# Side-chain swaps in a minibinder for a bacterial gamma-glutamylcyclotransferase

Target, bacterial gamma-glutamylcyclotransferase: MITKLQPHQVFVYGANLAGRHGAGAAKQAMQWGAVYGRDGLSGQTYGICTKDAQIRTLPLHRIQEHVSEFLYESEERPQLEFLVTRIGCGLAGYTDEQIAPMFRHASANVKLPELWVKLLSAQQK

Starting binder: NLRKMKKFPESPRELREWLSSQKGFLTTDPDVEHELFRLFREGKKASPEEREKYQQEIEKVVEKNKV

Here is the predicted structure of the unmutated complex.
Amino acid sequence: MITKLQPHQVFVYGANLAGRHGAGAAKQAMQWGAVYGRDGLSGQTYGICTKDAQIRTLPLHRIQEHVSEFLYESEERPQLEFLVTRIGCGLAGYTDEQIAPMFRHASANVKLPELWVKLLSAQQK
Amino acid sequence: NLRKMKKFPESPRELREWLSSQKGFLTTDPDVEHELFRLFREGKKASPEEREKYQQEIEKVVEKNKV
């Protein structure tokens, strides 16, 4: 569990399209600079949209689109370390096997959940 | 038909808007997404003369991956 951030670290959480940060990792992100009404980079947080404005889970292709934007933005900032949570999983309802492949091309400054690292390594066979 | 890119995108959001306008283009393949964003990043760094080359390469990737 992430309880503190170093100045160069960014907490990456699952957001909704309305930017309502009321529960789970999104609520935790408020302490590190997530702002009501916003997703993407804010303070020491990055919101990847996994839910629509009514808090319903997005289709996988929509989540992929938001992940692709995140990967681009994170690669543009190699001085930062992005700590990725299991976005889209748990209450959002997708499995790690469905979400982790979206991060296959993450740059070195993106730190994925350990399970996702193992899943991506196994897919190389 | 491919909807031609009028100008090189200035942001990842502009690239996504153009991609979303392409009938038959699939958006779920991480390898295709990575290649498109790699070309976009390189094109943003390129001179105006070289940028047209990256625009054409992006268009080729989209056309190759249409249903």

Every structure and effect described here is computed rather than measured, with outcomes resting on how a predicted interface is rated.

## Trial 1: p.Asp31Lys and p.Arg41Asn

In the binder's second helix, Asp31 forms a salt bridge with target Arg104 and a hydrogen bond with target His105. Binder Arg41 lies against target Tyr72 and pairs with Glu75 and Glu76. What happens with lysine and asparagine in their places?

Prediction: Binding weakens sharply, and no reliable pose emerges. Lysine probably repels target Arg104, while asparagine offers the glutamates no charge. The starting design remains the parent, the best so far.

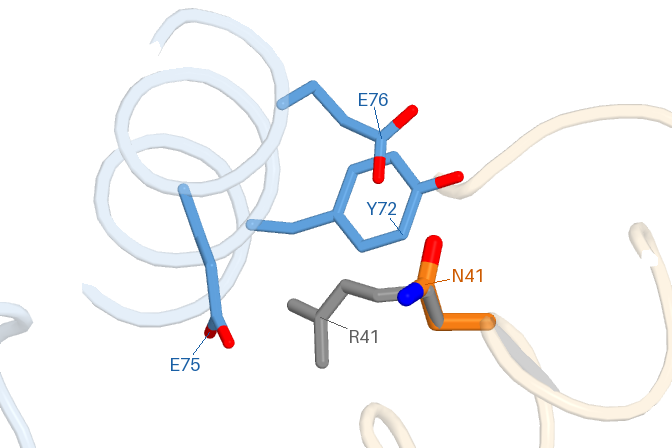
Binder p.Arg41Asn overlaid on the parent's pose near Tyr72, Glu75 and Glu76, with the old side chain gray, the new one orange and target residues blue. The close-ups each come from a single predicted structure, whose polar contacts are dashed; the discussion ignores those that don't recur across predictions.

## Trial 2: p.Arg16Tyr and p.His34Ser

Binder Arg16, in the first helix, rests on target Glu65; binder His34, in the second, rests on target His105. Can tyrosine and serine stand in?

Prediction: The modelled interface deteriorates severely, leaving the binder's placement uncertain. Serine may be too short to reach His105, or tyrosine may fit poorly; the effects cannot be separated.

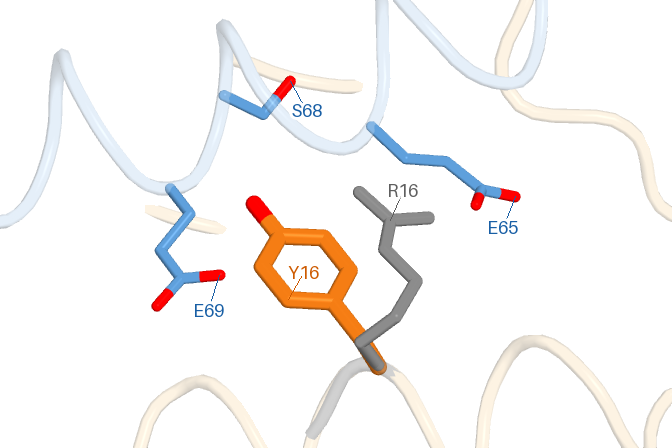
Binder p.Arg16Tyr overlaid on the parent's pose near target Glu65, Ser68 and Glu69.

## Trial 3: p.Arg13Phe and p.Phe37Ile

The binder's first-helix Arg13 pairs with target Glu69, and its second-helix Phe37 covers target Ser68 and Tyr72. How do phenylalanine and isoleucine fare?

Prediction: Affinity is predicted to fall steeply. Phe13 finds no consistent partner, and Ile37 keeps only Tyr72. Both the lost salt bridge and the shorter reach could contribute.

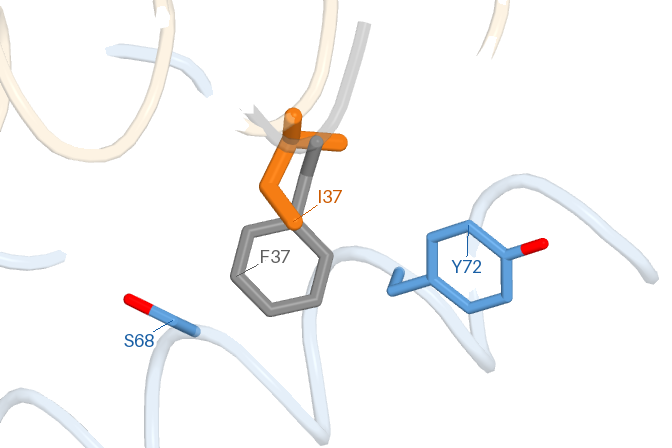
Binder p.Phe37Ile beside target Ser68 and Tyr72.

## Trial 4: p.Thr27Ser and p.Lys45Arg

Binder Thr27, in the loop, only grazes target His61 and Gln64. Binder Lys45, in the second helix, has no lasting contact. Do two conservative swaps matter?

Prediction: Together they are predicted to strengthen binding, and this becomes the parent. Ser27 settles against target Gln64 and Arg45 pairs with target Glu76, although binder Thr28 leaves target His61. Either new contact may help.

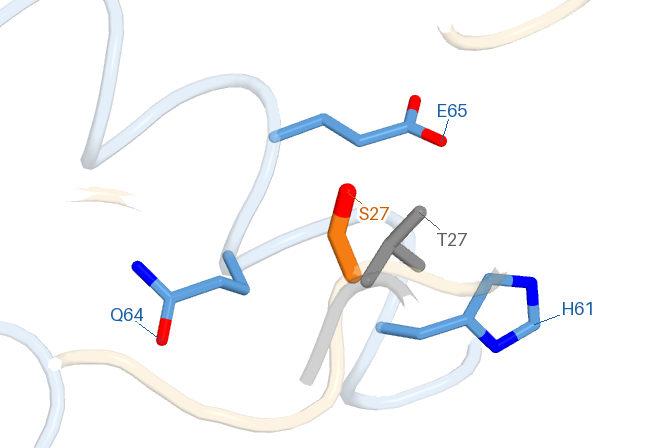
Binder p.Thr27Ser beside target His61, Gln64 and Glu65.

## Trial 5: p.Arg16His and p.Arg41Tyr

Binder Arg16 touches target Glu65, while binder Arg41 leans on target Tyr72 and pairs with Glu75. What if both become rings?

Prediction: Modelled binding is greatly reduced. His16 touches target Glu65 and His66 and hydrogen-bonds to Glu69, but Tyr41 retains only Tyr72. The missing salt bridge is a likely cost.

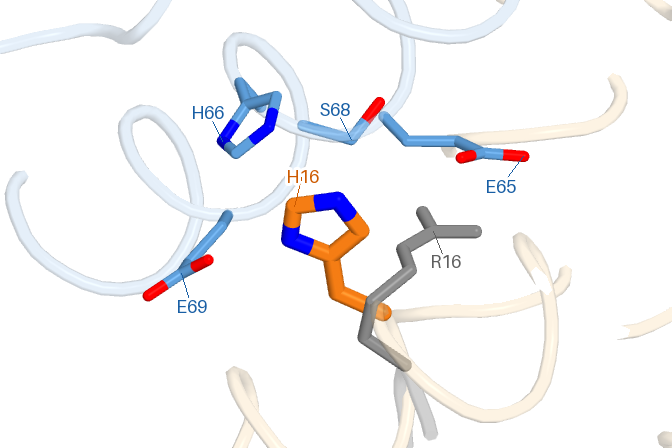
Binder p.Arg16His beside target Glu65, His66, Ser68 and Glu69.

## Trial 6: p.Asp31Glu and p.Phe37Arg

Binder Asp31 engages target Arg104 and His105, and binder Phe37 sits on target Ser68 and Tyr72. What do a longer acid and an arginine bring?

Prediction: The pair is predicted to be damaging. Glu31 keeps His105 but loses the Arg104 salt bridge. Arg37 hydrogen-bonds to target Ser68 and touches Leu71 and Tyr72, perhaps burying its charge without an acidic partner.

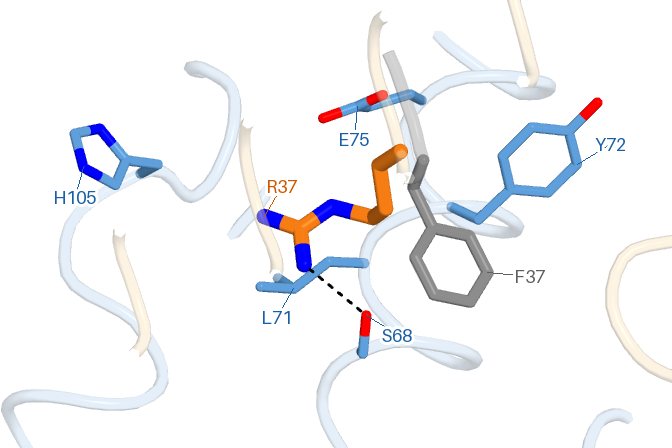
Binder p.Phe37Arg with target Ser68, Leu71, Tyr72, Glu75 and His105.

## Trial 7: p.Phe40Tyr and p.Arg41Leu

These neighbours in the binder's second helix both touch target Tyr72, and Arg41 also pairs with Glu75. Where do an added hydroxyl and a hydrophobic leucine lead?

Prediction: Predicted affinity decreases markedly. Both new residues still meet Tyr72, but leucine cannot pair with Glu75, which suggests that packing alone is insufficient at position 41.

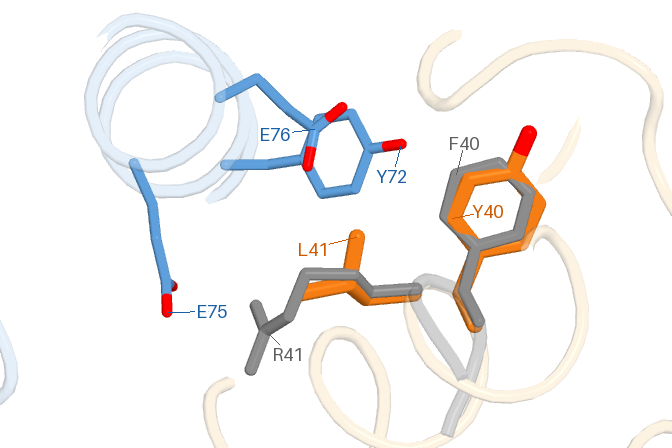
Binder p.Arg41Leu and p.Phe40Tyr beside target Tyr72, Glu75 and Glu76.

## Trial 8: p.Pro12Phe and p.Arg41His

From the binder's first helix, Pro12 touches target Tyr72, as does binder Arg41, the partner of target Glu75. How are phenylalanine and histidine received?

Prediction: The modelled interface deteriorates. Phe12 spreads across target Ser68, Glu69 and Tyr72, while binder Glu33 and Phe37 lose packing against Ser68, possibly through crowding. His41 only brushes target Glu75 and Glu76, although binder Arg38 now pairs with Glu75.

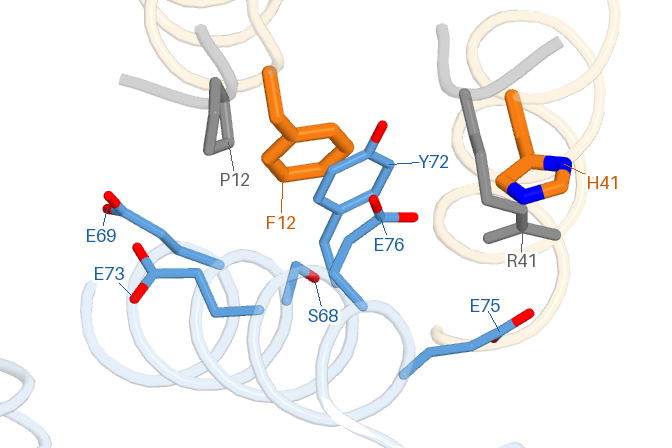
Binder p.Pro12Phe and p.Arg41His with target Ser68, Glu69, Tyr72, Glu73, Glu75 and Glu76.

## Trial 9: p.Phe40His and p.Lys44Arg

Binder Phe40 lies against target Tyr72, which binder Lys44, a helical turn further on, scarcely reaches. What follows from histidine and arginine here?

Prediction: These swaps are predicted to weaken binding. Both new side chains merely skim Tyr72. The more polar histidine probably gives up useful hydrophobic contact, though Arg44 may share responsibility.

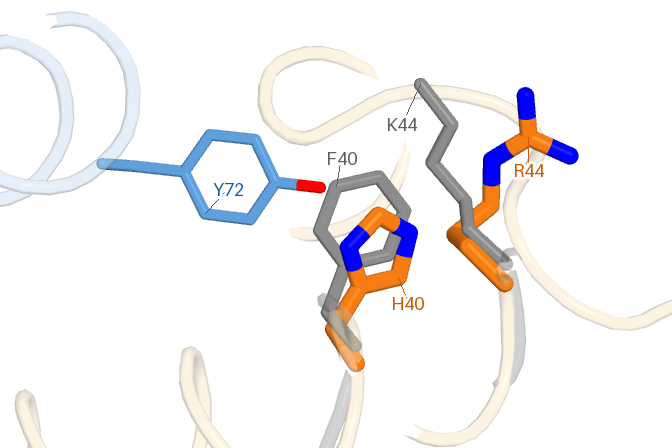
Binder p.Phe40His and p.Lys44Arg beside target Tyr72.

## Trial 10: p.Arg16Glu and p.Glu33Ser

Binder Arg16 rests on target Glu65. In the second helix, binder Glu33 touches target Gln64 and hydrogen-bonds to Ser68. What comes of reversing one charge and removing another?

Prediction: Predicted binding is essentially unchanged, and the parent stays. Glu16 pairs with target Arg62 and hydrogen-bonds to His66, perhaps offsetting repulsion from Glu65 and Glu69. Ser33 preserves the Ser68 hydrogen bond.

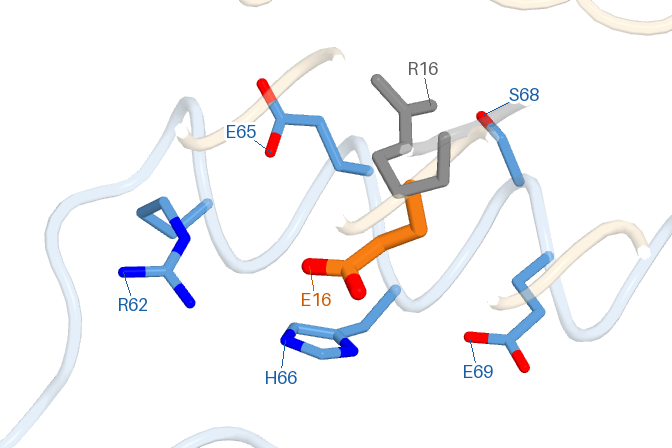
Binder p.Arg16Glu among target Arg62, Glu65, His66, Ser68 and Glu69.

## Trial 11: p.Pro12Phe and p.Pro30Tyr

Binder Pro12 meets target Tyr72, and binder Pro30, early in the second helix, meets target Pro101 and Met102. How do aromatics compare?

Prediction: A heavy loss of binding is predicted, with no dependable pose. The rings may be too bulky, or the prolines may help shape the helix ends.

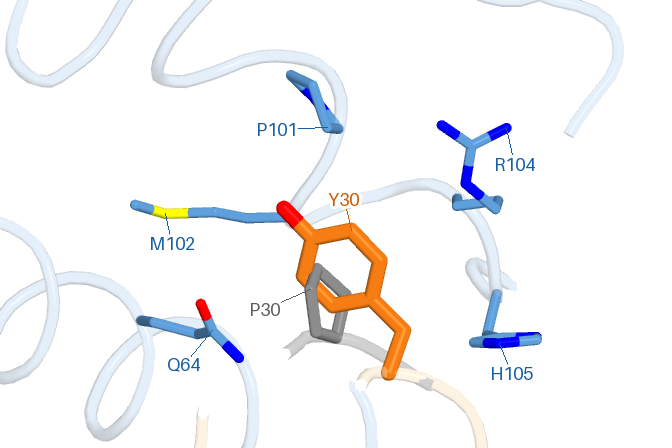
Binder p.Pro30Tyr with target Gln64, Pro101, Met102, Arg104 and His105.

## Trial 12: p.Phe40Leu and p.Arg41Asp

Binder Phe40 and Arg41 share target Tyr72, with Arg41 also bridging to Glu75. What is the effect of leucine and aspartate?

Prediction: The pair is predicted to be highly damaging, and the complex cannot be modelled with confidence. Aspartate would face target Glu75 and Glu76, making repulsion a plausible cause.

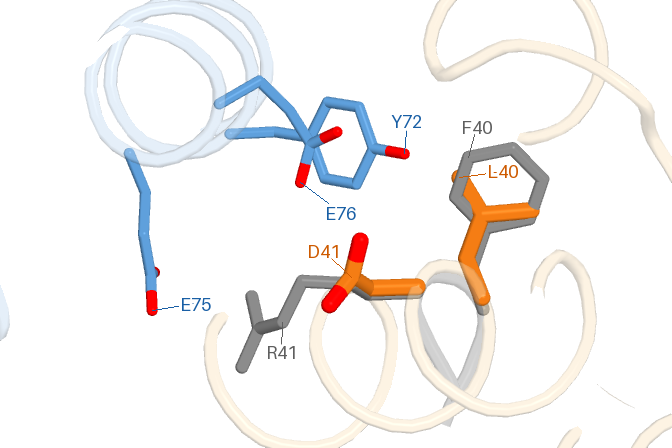
Binder p.Arg41Asp and p.Phe40Leu overlaid on the parent's pose near target Tyr72, Glu75 and Glu76.

## Trial 13: p.Pro12Ala and p.Glu33His

Binder Pro12 touches target Tyr72, while binder Glu33 touches target Gln64 and hydrogen-bonds to Ser68. What do alanine and histidine change?

Prediction: Predicted affinity increases, and both swaps enter the new parent. Ala12 keeps Tyr72, and His33 lies against target Gln64 and Glu65. Binder Thr28 gains target Leu60 and His61, while binder Pro30 trades Met102 for Arg104. Removing an acid near Glu65 may help, though Ser33 brought no net gain in trial 10.

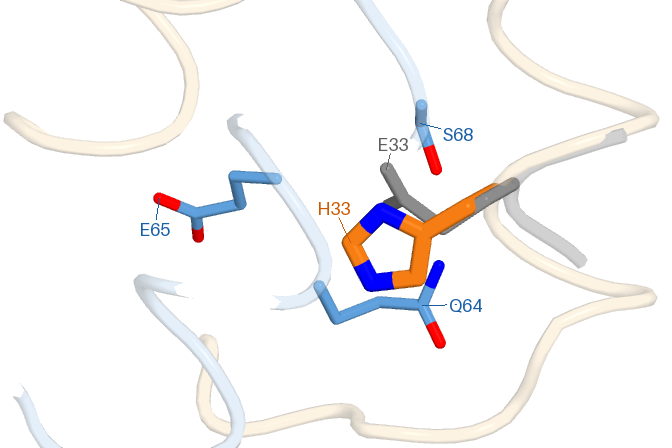
Binder p.Glu33His beside target Gln64, Glu65 and Ser68.

## Trial 14: p.Arg16His and p.Asp31Gln

Binder Arg16 now lies along target Glu65 and His66 and pairs with Glu69. Binder Asp31 still engages target Arg104 and His105. How much do their charges matter?

Prediction: The swaps are predicted to be tolerated, without displacing the parent. His16 hydrogen-bonds to Glu69 and Gln31 to His105, so both salt bridges appear dispensable. This also points to Tyr41 as the main liability in trial 5.

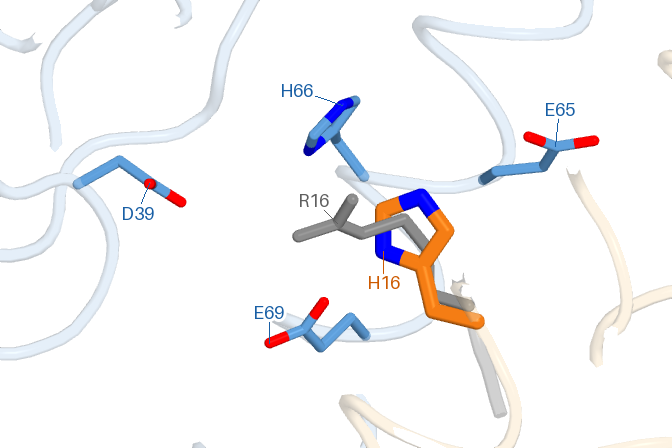
Binder p.Arg16His with target Asp39, Glu65, His66 and Glu69.

## Trial 15: p.Thr28Asp and p.Arg45Gln

The binder's loop residue Thr28 rests on target Leu60 and His61, and binder Arg45 now only grazes target Glu76. What do aspartate and glutamine do?

Prediction: Modelled affinity holds about level, so the parent stands. Asp28 keeps both contacts, while Gln45 has no stable partner. Arg45 seems to contribute little in this parent.

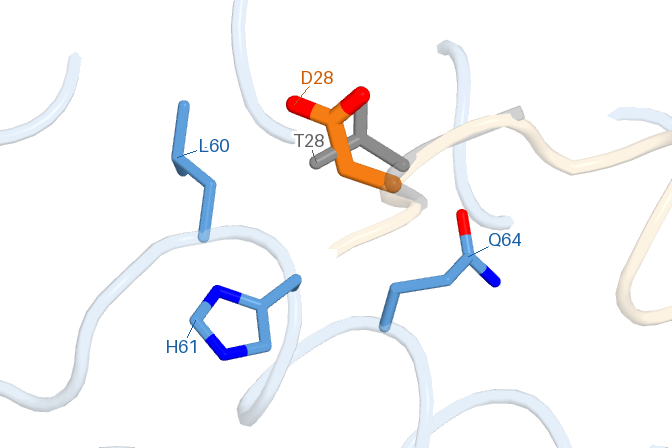
Binder p.Thr28Asp beside target Leu60, His61 and Gln64.

## Trial 16: p.Asp31Glu and p.Phe40Leu

Binder Asp31 holds target Arg104 and His105, and binder Phe40 touches target Tyr72. Both swaps have appeared before, so what happens when they meet?

Prediction: Predicted binding hardly moves, and neither is kept. Glu31 retains His105 without the salt bridge, and Leu40 retains Tyr72. Their earlier companions, Arg37 and Asp41, become the likelier causes of those losses, although the parent has since changed.

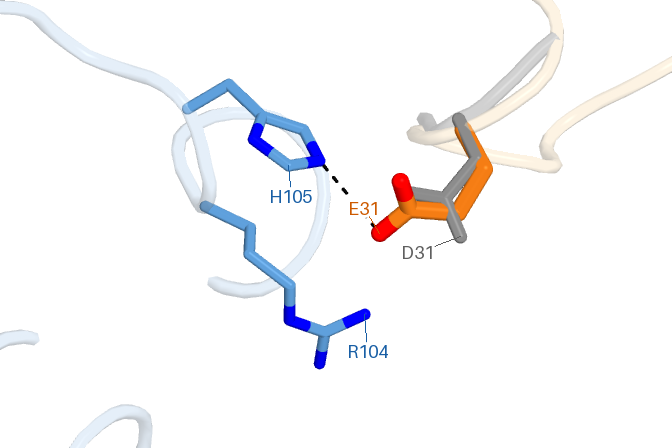
Binder p.Asp31Glu beside target Arg104 and His105.

## Trial 17: p.Ser20Thr and p.His33Ser

Binder Ser20, in the first helix, touches target Arg62 and makes a backbone hydrogen bond with it. Binder His33 lies on target Gln64 and Glu65. How do threonine and serine compare?

Prediction: The modelled interface is about as good as the parent's, which is retained. Thr20 still touches Arg62 but hydrogen-bonds to Glu65 instead. Ser33 keeps Gln64 and bonds to Ser68, suggesting that the ring is optional.

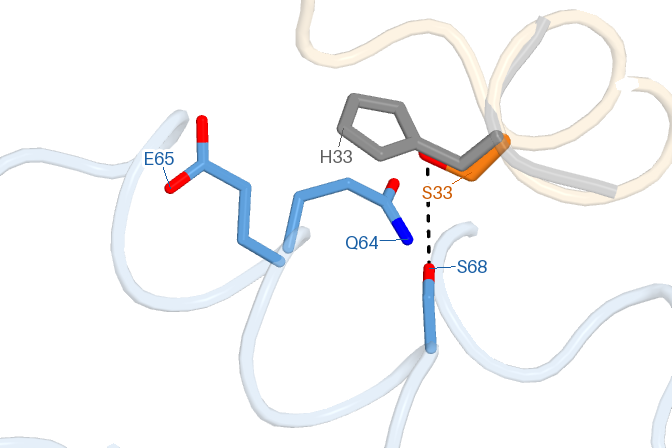
Binder p.His33Ser beside target Gln64, Glu65 and Ser68.

## Trial 18: p.Ser27Thr and p.Phe37Lys

Binder Ser27 now just brushes target His61 and Gln64, while binder Phe37 covers target Ser68, Glu69 and Tyr72. What results from restoring threonine and introducing lysine?

Prediction: No appreciable change in binding is predicted, and the parent continues. Thr27 remains marginal. Lys37 runs along target Leu71 and Tyr72 and pairs with Glu75. That salt bridge, which Arg37 lacked, may compensate for the ring.

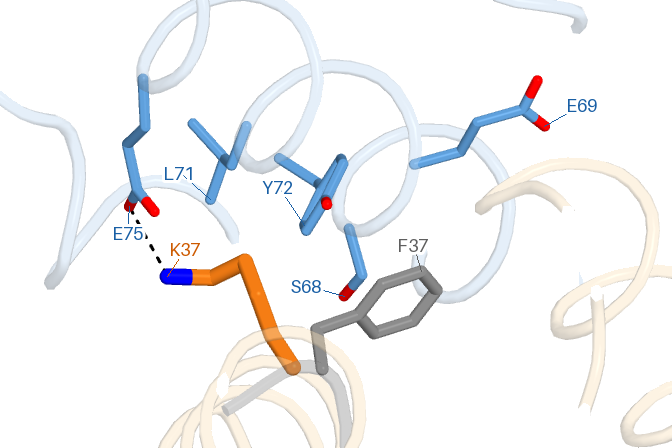
Binder p.Phe37Lys with target Ser68, Glu69, Leu71, Tyr72 and Glu75.

## Trial 19: p.Leu26Ile and p.Arg41Lys

Binder Leu26, in the loop, touches target His61. Binder Arg41 lies on target Tyr72 and pairs with Glu75 and Glu76. Can isoleucine and lysine do the same work?

Prediction: Predicted binding is effectively unchanged, and the parent stays. Ile26 keeps His61, and Lys41 keeps Tyr72 and both salt bridges. Every other replacement at position 41 accompanied a loss, so positive charge appears to be what counts.

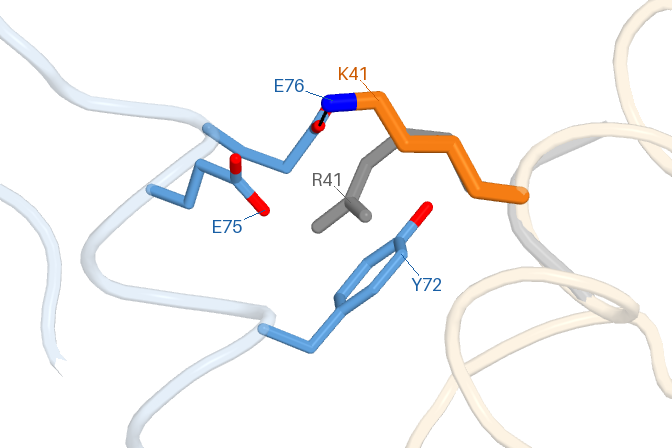
Binder p.Arg41Lys beside target Tyr72, Glu75 and Glu76.

## The design carrying p.Pro12Ala, p.Thr27Ser, p.Glu33His and p.Lys45Arg

The best design comes from trial 13 and includes the swaps from trial 4. Its interface is confidently modelled, and its predicted binding is greatly improved over the start. The swaps arrived in pairs, so none earns the credit alone.

Final binder: NLRKMKKFPESARELREWLSSQKGFLSTDPDVHHELFRLFREGKRASPEEREKYQQEIEKVVEKNKV

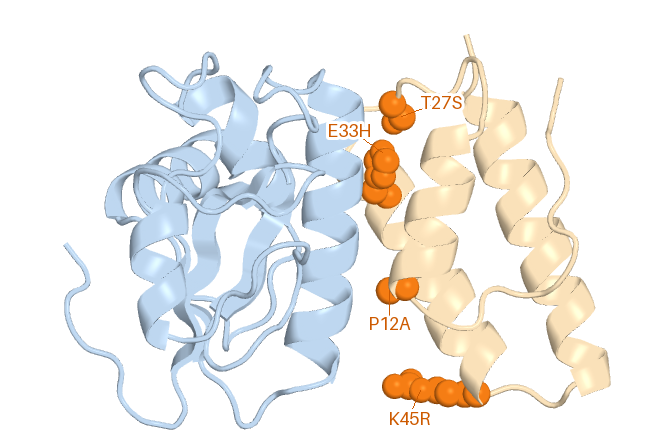
The final complex, with the target pale blue, the binder pale orange and side chains that differ from the start as orange spheres.

## What does this target want from a binder?

The predictions most clearly favor a long, positive side chain, arginine or lysine, at binder position 41, facing target Glu75 and Glu76. Around target Tyr72, they favor a small residue at binder position 12, phenylalanine or leucine at 40, and phenylalanine at 37, or a lysine that reaches Glu75.

At target His105, binder position 31 suits a hydrogen-bonding aspartate, glutamate or glutamine. Binder positions 16 and 33 accept several polar residues, while Leu26 and Thr28 cover target His61 and tolerate modest changes. Binder Arg13, paired with target Asp39 and Glu69, is worth keeping along with Pro30 and His34, though each was replaced only once, alongside another swap.

Above all, the predictions argue against a neutral or acidic residue at binder position 41. With less certainty, they disfavor bulky rings at 12 and 30, lysine at 31, arginine at 37 and histidine at 40.